# Side-chain edits in a nanobody designed against Pneumocystis jirovecii profilin

Target profilin: MSWGDYINKSLLETGKITNAAIASREGTSVWASNDGFSLGLDELKILASGFDDPTQILGSGFYLSGKKYVAIRVEGRSIYGKQGSESVYCVQTGKTIIIACFHKTTQTGEAVKIVETLSDYLISVGF

Starting nanobody (VHH): QVQLQESGGGLVQAGGSLRLSCAAAGRTDSLIAMGWFRQAPGKEREFVGTMLLLYDVAYYADSVKGRFIISRDNAKNTVYLQMNSLKPEDTAVYYCAALEGRRGLDAQYDYWGQGTQVTVSS

Structure prediction before any mutation:
């Protein structure tokens, strides 16, 4: 099973997600991403820490692939951010972080449902 | 709240095919996945495959990938497991299972059928 299959089949091929990645929960490695969505480990470490303590990202935002997002909402499992007309929804599982970007033309609830469905599946199979 | 009923099990020769069905009844609108597990005598129950219902995307265990295909009825309350190129090692009780959306990190499927026996003879 390739981690790229999850990115492609469950996220990008829906037609609703513009960039996606799966990374280790600790923010130490990128397991898969689409071309052109290049996550630095320094960016990932800051994002991953936001699930444990959101104070810094709520105050200072976070970076993904060189873009700065304002953190709009942080709930234990999820971080929702915005940068202009783009949004990002990030969800932790036991062993992963799923990161999905979408344009304002996608309803936020639809993007959330897409990401949460994959998240629930990964949890169900031990990730 | 959701009841699952498997059917289609039976005896088949090695190399053969069999199609299992799982009908879901009840309050099915909260389900995010329906899938299949199996348990051979004296062994732990193991994952076979599942379909994520939002966009009909299926994922499989490595032991069955390329041989088993999950599909869904247009009414979206029944999923199928098409089992091809069956081997004696596929002999097991096959269980349908369904997962509801949730916010926790619990790794359990929420609803289970009673199981249907599949026996593959040499």
């Amino acid at each position: 099973m390739s981690w790229g299959d999850y990115i492609n089949k469950s996220l990008l091929e829906t037609g609703k997600i513009t960039n996606a990645a799966i990374a280790s929960r600790e923010g130490t490695s990128v397991w898969a991403s689409n071309d052109g969505f290049s996550l630095g480990l320094d960016e990932l470490k800051i994002l991953a820490s936001g699930f444990d303590d959101p104070t810094q990202i709520l105050g200072s935002g976070f970076y993904l692939s060189g873009k700065k997002y304002v953190a709009i909402r942080v709930e234990g499992r999820s971080i929702y951010g915005k940068q202009g007309s783009e949004s990002v929804y990030c969800v932790q599982t036991g062993k992963t972080i799923i990161i999905a970007c979408f344009h304002k033309t996608t309803q936020t609830g639809e993007a959330v449902k897409i990401v949460e469905t994959l998240s629930d599946y990964l949890i169900s199979v031990g990730f | 709240q959701v009841q699952l009923q498997e059917s289609g099990g039976g005896l088949v020769q090695a190399g053969g095919s069999l199609r299992l069905s799982c009908a879901a009844a009840g309050r099915t609108d909260s389900l995010i996945a329906m899938g299949w597990f199996r348990q051979a005598p004296g062994k732990e129950r193991e994952f076979v495959g599942t379909m994520l219902l939002l966009y009909d995307v299926a994922y499989y265990a490595d032991s069955v990938k390329g041989r088993f295909i999950i599909s869904r009825d247009n009414a979206k309350n029944t999923v199928y497991l098409q089992m091809n190129s069956l081997k004696p090692e596929d002999t097991a009780v096959y269980y349908c299972a369904a997962l509801e959306g949730r916010r926790g990190l619990d790794a359990q499927y929420d609803y289970w059928g009673q199981g249907t026996q599949v026996t593959v003879s040499s």

The site lay mainly on profilin's two terminal helices, around Tyr6 to Thr14 and Lys113 to Val125, and extended to the loop residues Arg77 and Thr93. The nanobody's CDR2 spanned both helices, while CDR3 covered profilin Asp120, Ile123, Ser124 and the loops. Numbering is sequential along each chain and follows no antibody scheme.

All structures and effects on binding were predicted by computation, and none was measured. Each mutant was made from and compared with the working design, the best obtained up to that point.

## Gln108 to Lys

Changing Gln108 to Lys in CDR3 was predicted to improve binding, and the mutant became the working design. The glutamine had made no stable contact, whereas the lysine grazed profilin Ser124, and binder Ala107 now rested against profilin Asp120. The benefit may have come from a resettling of the loop.

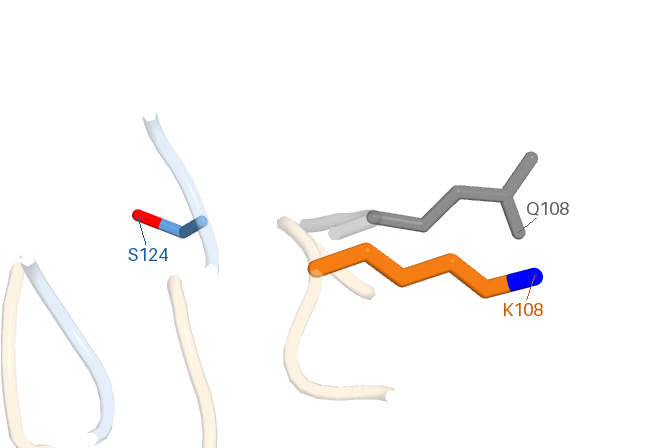
Gln108 to Lys beside profilin Ser124, with the old side chain gray, the new one orange and the target blue. Here and below, any dashes link polar atoms that lie close in one sampled model; a bond that most other predictions lack is treated as absent in the text.

## Tyr59 to Leu and Ala107 to Leu

The mutant combining Tyr59 to Leu in CDR2 with Ala107 to Leu in CDR3 was predicted to bind far more weakly. Tyr59 had lain against profilin Met1, Tyr6, Lys9 and Tyr121 and hydrogen-bonded to Ser10, while Ala107 had met Asp120 and Ile123. No reliable complex emerged. Loss of the ring and hydroxyl, or added bulk at 107, could have been responsible.

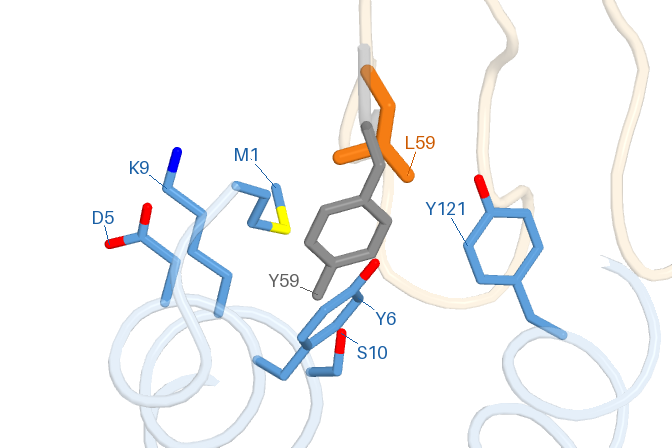
Tyr59 to Leu among profilin Met1, Asp5, Tyr6, Lys9, Ser10 and Tyr121.

## Thr50 to Tyr

Thr50 to Tyr in CDR2 was predicted to be strongly deleterious. The small threonine had sat against profilin Tyr121, and the mutant could not be placed with confidence. Binder Phe47, Leu52 and Tyr59 also surrounded that residue, probably leaving no room for another ring.

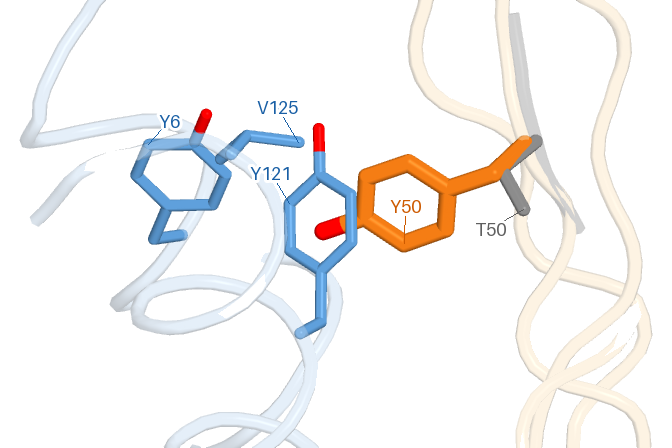
Thr50 to Tyr, overlaid on the earlier pose, with profilin Tyr6, Tyr121 and Val125.

## Tyr55 to Gly and Leu105 to Arg

Together, Tyr55 to Gly in CDR2 and Leu105 to Arg in CDR3 were predicted to impair binding severely. Glycine gave up the tyrosine's packing against profilin Thr14 and Ile114 and its hydrogen bond to Glu110. Leu105 had leaned on profilin Arg77 and Thr93, but arginine only brushed Arg77, perhaps because like charges repel. New backbone hydrogen bonds from binder Arg103 and Gly104 to profilin Asp120 did not compensate.

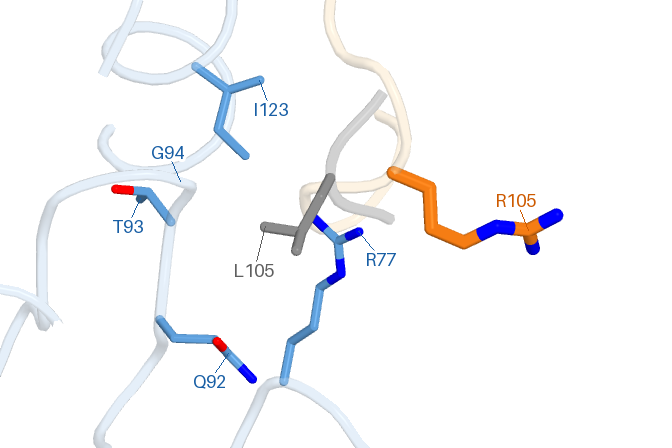
Leu105 to Arg near profilin Arg77, Gln92, Thr93, Gly94 and Ile123.

## Tyr55 to Gly

Made alone, Tyr55 to Gly was also predicted to be strongly deleterious. The contacts with profilin Thr14, Ile114 and Glu110 again disappeared, and binder Ala107 parted from profilin Asp120. Removing this side chain was thus sufficient for a large penalty, which left the separate effect of Arg105 unresolved.

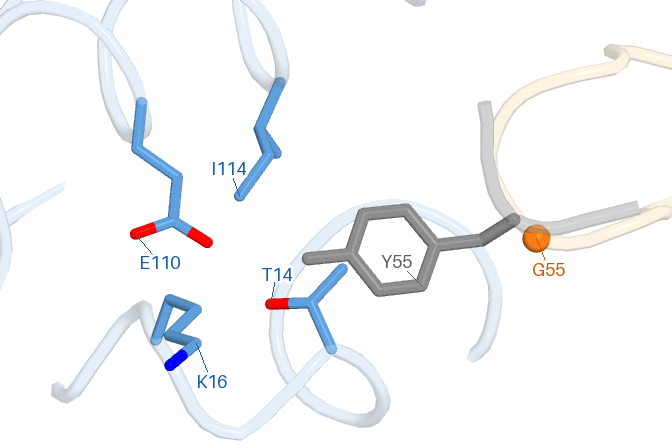
Tyr55 to Gly with profilin Thr14, Lys16, Glu110 and Ile114.

## Tyr55 to His and Lys108 to Ser

Much weaker binding was predicted when Tyr55 to His was paired with Lys108 to Ser. The smaller, more polar ring still reached profilin Thr14 but no longer engaged Ile114 or Glu110. Ser108 lacked the lysine's light contact with profilin Ser124, and binder Ala107 withdrew from Asp120 and Ile123. Either edit may have contributed.

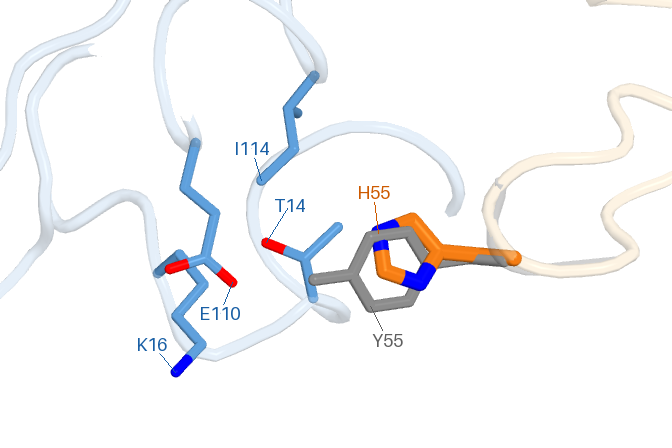
Tyr55 to His with profilin Thr14, Lys16, Glu110 and Ile114.

## Tyr109 to Phe

Tyr109 to Phe in CDR3 was predicted to be beneficial and was carried forward alongside Lys108. Both rings packed against profilin Ser124, so the hydroxyl appeared dispensable. Binder Lys108 gained a main-chain hydrogen bond with the Ser124 backbone, although Leu105 lost its packing against profilin Arg77, as did Ala107 against Asp120 and Ile123. The new bond may have outweighed those losses.

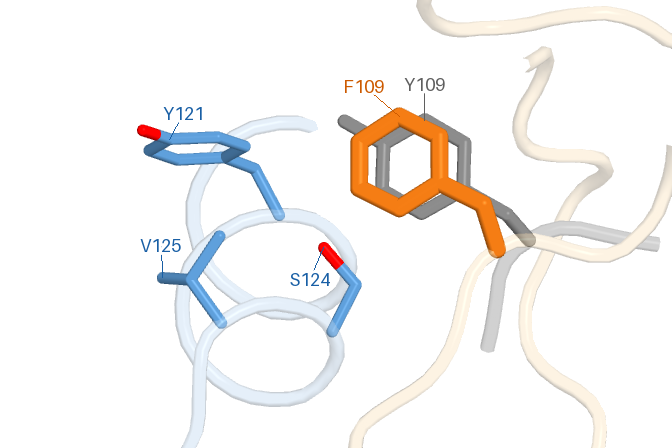
Tyr109 to Phe beside profilin Tyr121, Ser124 and Val125.

## Tyr55 to Val

The Tyr55 to Val mutant was predicted to bind more weakly. Valine preserved the contact with profilin Thr14 but neither the Ile114 packing nor the Glu110 hydrogen bond, and binder Tyr59 lost contact with profilin Lys9. A short hydrophobic side chain apparently lacked the necessary reach.

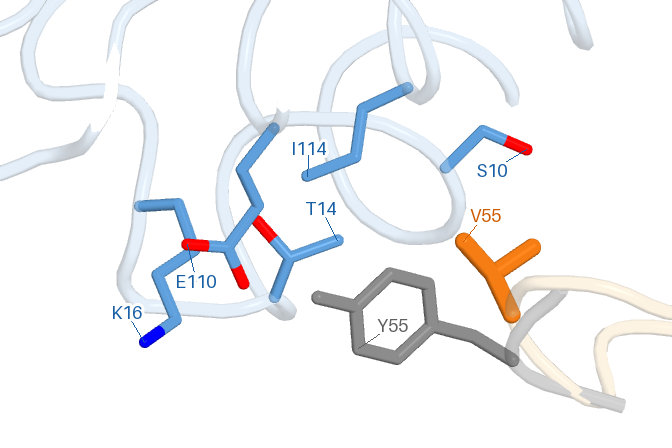
Tyr55 to Val with profilin Ser10, Thr14, Lys16, Glu110 and Ile114.

## Leu99 to Phe and Gly101 to Asp

The CDR3 edits Leu99 to Phe and Gly101 to Asp were jointly predicted to impair binding greatly. Leu99 had rested on profilin Ser124, and Gly101 had skimmed Asp120. The mutant's placement was uncertain, but crowding by the ring and repulsion between the aspartates were both plausible causes.

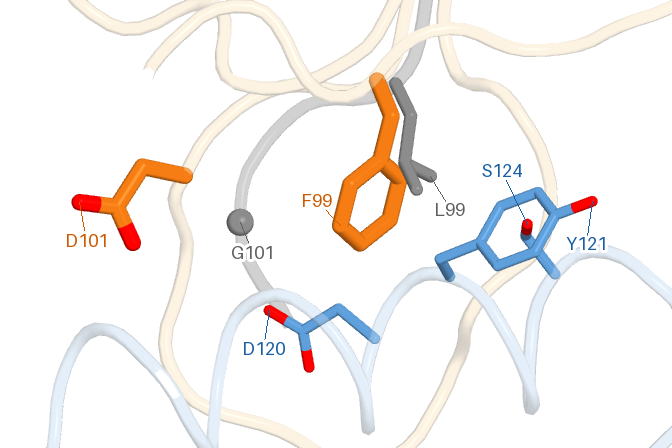
Leu99 to Phe and Gly101 to Asp, overlaid on the earlier pose, with profilin Asp120, Tyr121 and Ser124.

## Ala107 to Val

Ala107 to Val was predicted to be neutral and was not retained. Alanine had only grazed profilin Ile123, Ser124 and Gly126, whereas valine packed against Asp120 and Ile123 and formed a backbone hydrogen bond with Ser124. Binder Gly104 gained a backbone bond to profilin Arg77, but Lys108 lost its own to Ser124. These changes seemed to cancel.

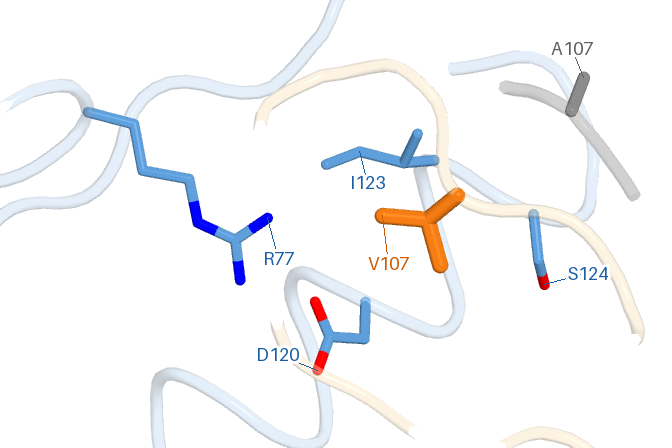
Ala107 to Val, with the old binder overlaid on the new pose, near profilin Arg77, Asp120, Ile123 and Ser124.

## Tyr55 to Gly in the Phe109 background

Repeated with Phe109 present, Tyr55 to Gly was predicted to impair binding, by a clear but smaller margin than before. Glycine again replaced none of the tyrosine's contacts with profilin Thr14, Ile114 and Glu110, consistent with a continued need for a large side chain.

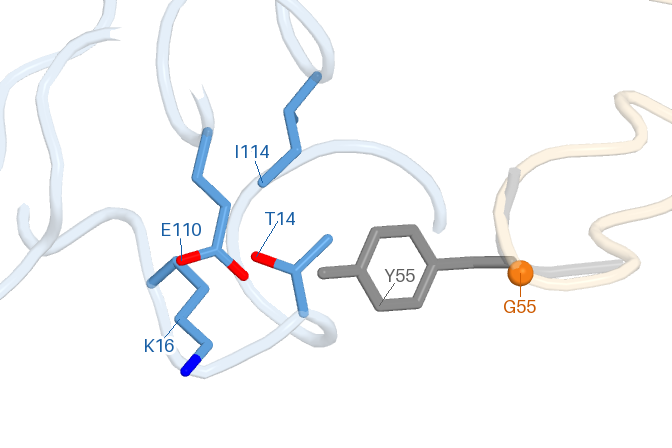
Tyr55 to Gly beside profilin Thr14, Lys16, Glu110 and Ile114.

## Tyr59 to Ser and Leu99 to Trp

A strongly deleterious effect was predicted for Tyr59 to Ser with Leu99 to Trp. Tyr59 had contacted profilin Asp5, Tyr6, Lys9 and Tyr121 and hydrogen-bonded to Ser10, while Leu99 had met Ser124. No dependable binding mode was found. Serine may have left a gap between the helices, or tryptophan may have overfilled the leucine's space.

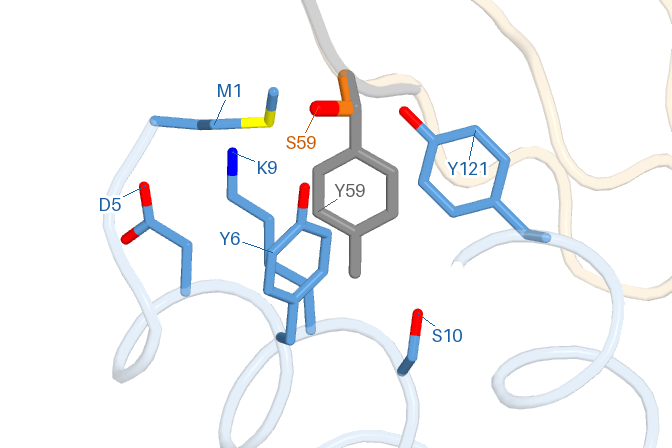
Tyr59 to Ser, overlaid on the earlier pose, with profilin Met1, Asp5, Tyr6, Lys9, Ser10 and Tyr121.

## Leu53 to Phe and Arg103 to Gly

The mutant combining Leu53 to Phe in CDR2 with Arg103 to Gly in CDR3 was predicted to bind more tightly, and both edits entered the working design. Neither residue at 53 engaged profilin consistently, nor had Arg103, but the Gly103 backbone hydrogen-bonded to profilin Arg77 and Asp120. Glycine's flexibility may have allowed this, although the edits were not tested separately.

Elsewhere, binder Tyr55 exchanged its bond to profilin Glu110 for one to the Ile114 backbone and gained contact with Ser10. Binder Phe47 regained profilin Val125, while Leu52 and Leu105 parted from profilin Thr117 and Ile123, respectively.

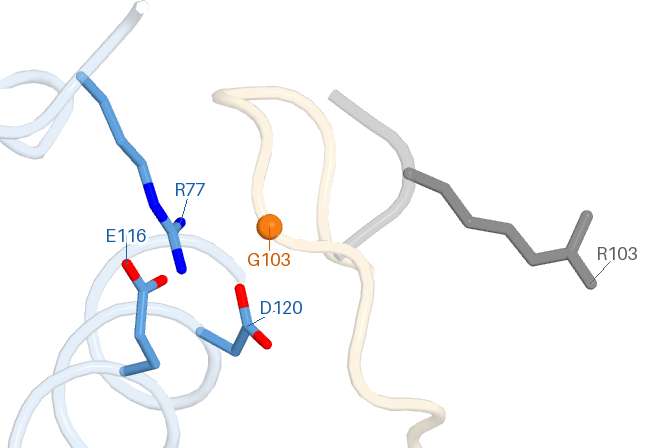
Arg103 to Gly, with the old binder overlaid on the new pose, near profilin Arg77, Glu116 and Asp120.

## Tyr55 to Glu and Glu100 to Asn

Tyr55 to Glu, made with Glu100 to Asn in CDR3, was predicted to impair binding severely. Tyr55 had nestled against profilin Ser10, Thr14, Ile114 and Thr117 and hydrogen-bonded to the backbone of Ile114 and Leu118, whereas Glu100 had only brushed Asp120. The mutant yielded no credible complex. A carboxylate probably suited the tyrosine's partly hydrophobic surroundings poorly, though Asn100 may also have mattered.

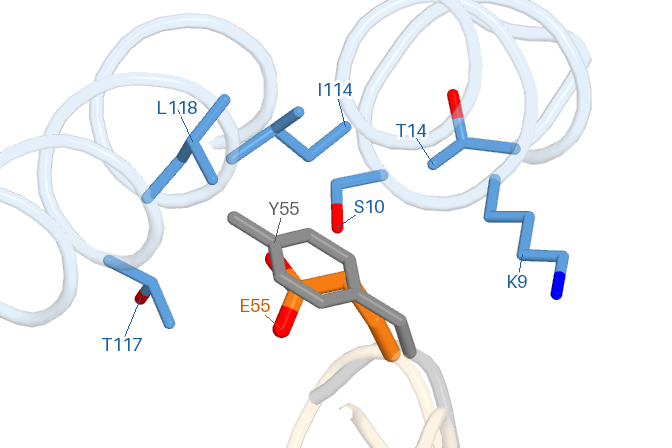
Tyr55 to Glu, overlaid on the earlier pose, with profilin Lys9, Ser10, Thr14, Ile114, Thr117 and Leu118.

## Leu54 to Asp and Leu99 to Ile

With Leu54 to Asp in CDR2 and Leu99 to Ile, the nanobody was predicted to bind far more weakly. Leu54 had covered profilin Lys113, Ile114 and Thr117, and Leu99 had lain against Tyr121 and Ser124. The new contacts could not be assigned reliably. Burying a charge beside Ile114 may have been costly despite the nearby lysine, or isoleucine's branching may have fitted badly.

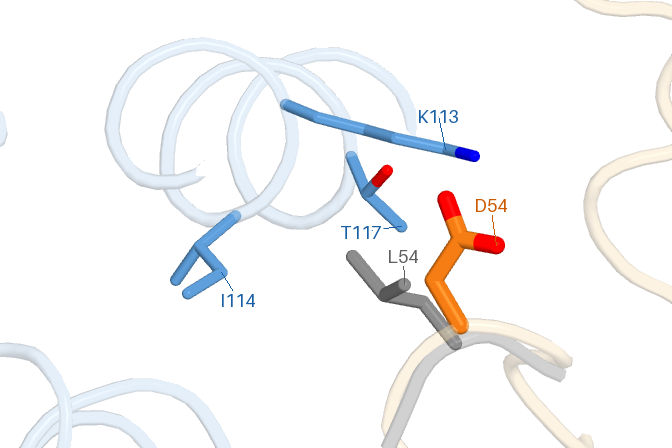
Leu54 to Asp, overlaid on the earlier pose, with profilin Lys113, Ile114 and Thr117.

## Resulting design and preferences of the site

The best design carried Leu53 to Phe, Arg103 to Gly, Gln108 to Lys and Tyr109 to Phe. It had a confidently modelled interface and was predicted to bind far more tightly than the starting nanobody.

Final sequence: QVQLQESGGGLVQAGGSLRLSCAAAGRTDSLIAMGWFRQAPGKEREFVGTMLFLYDVAYYADSVKGRFIISRDNAKNTVYLQMNSLKPEDTAVYYCAALEGRGGLDAKFDYWGQGTQVTVSS

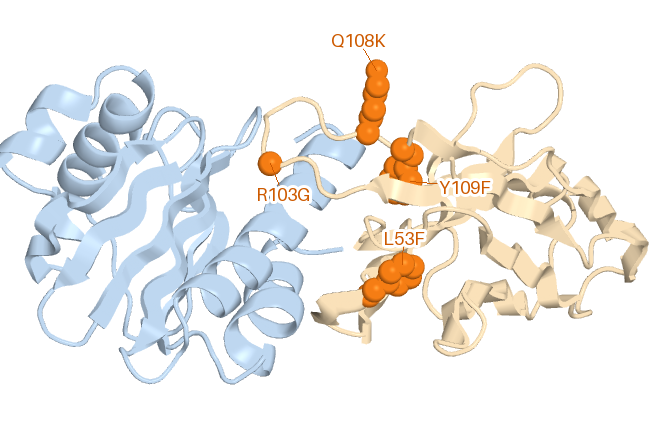
The final complex, with profilin pale blue, the nanobody pale orange and side chains that differ from the start as orange spheres.

The predictions favored tyrosines at binder positions 55 and 59, bridging profilin's helices through ring packing and hydrogen bonds. The evidence was firmest at 55, which was edited alone. They also favored a small residue at 50 against profilin Tyr121 and, judging only from paired edits, leucines at 54, 99 and 105. In CDR3, the preferred arrangement offered backbone hydrogen bonds from positions 102 to 104 to profilin Arg77 and Asp120, with Gly103, Ala or Val at 107, Lys108 and Phe109.

The predictions argued against shortening Tyr55 or placing a large ring at 50. More tentatively, they disfavored smaller residues at 59, replacement of Leu99, acidic residues at 54, 55 or 101, and a positive charge at 105 facing profilin Arg77.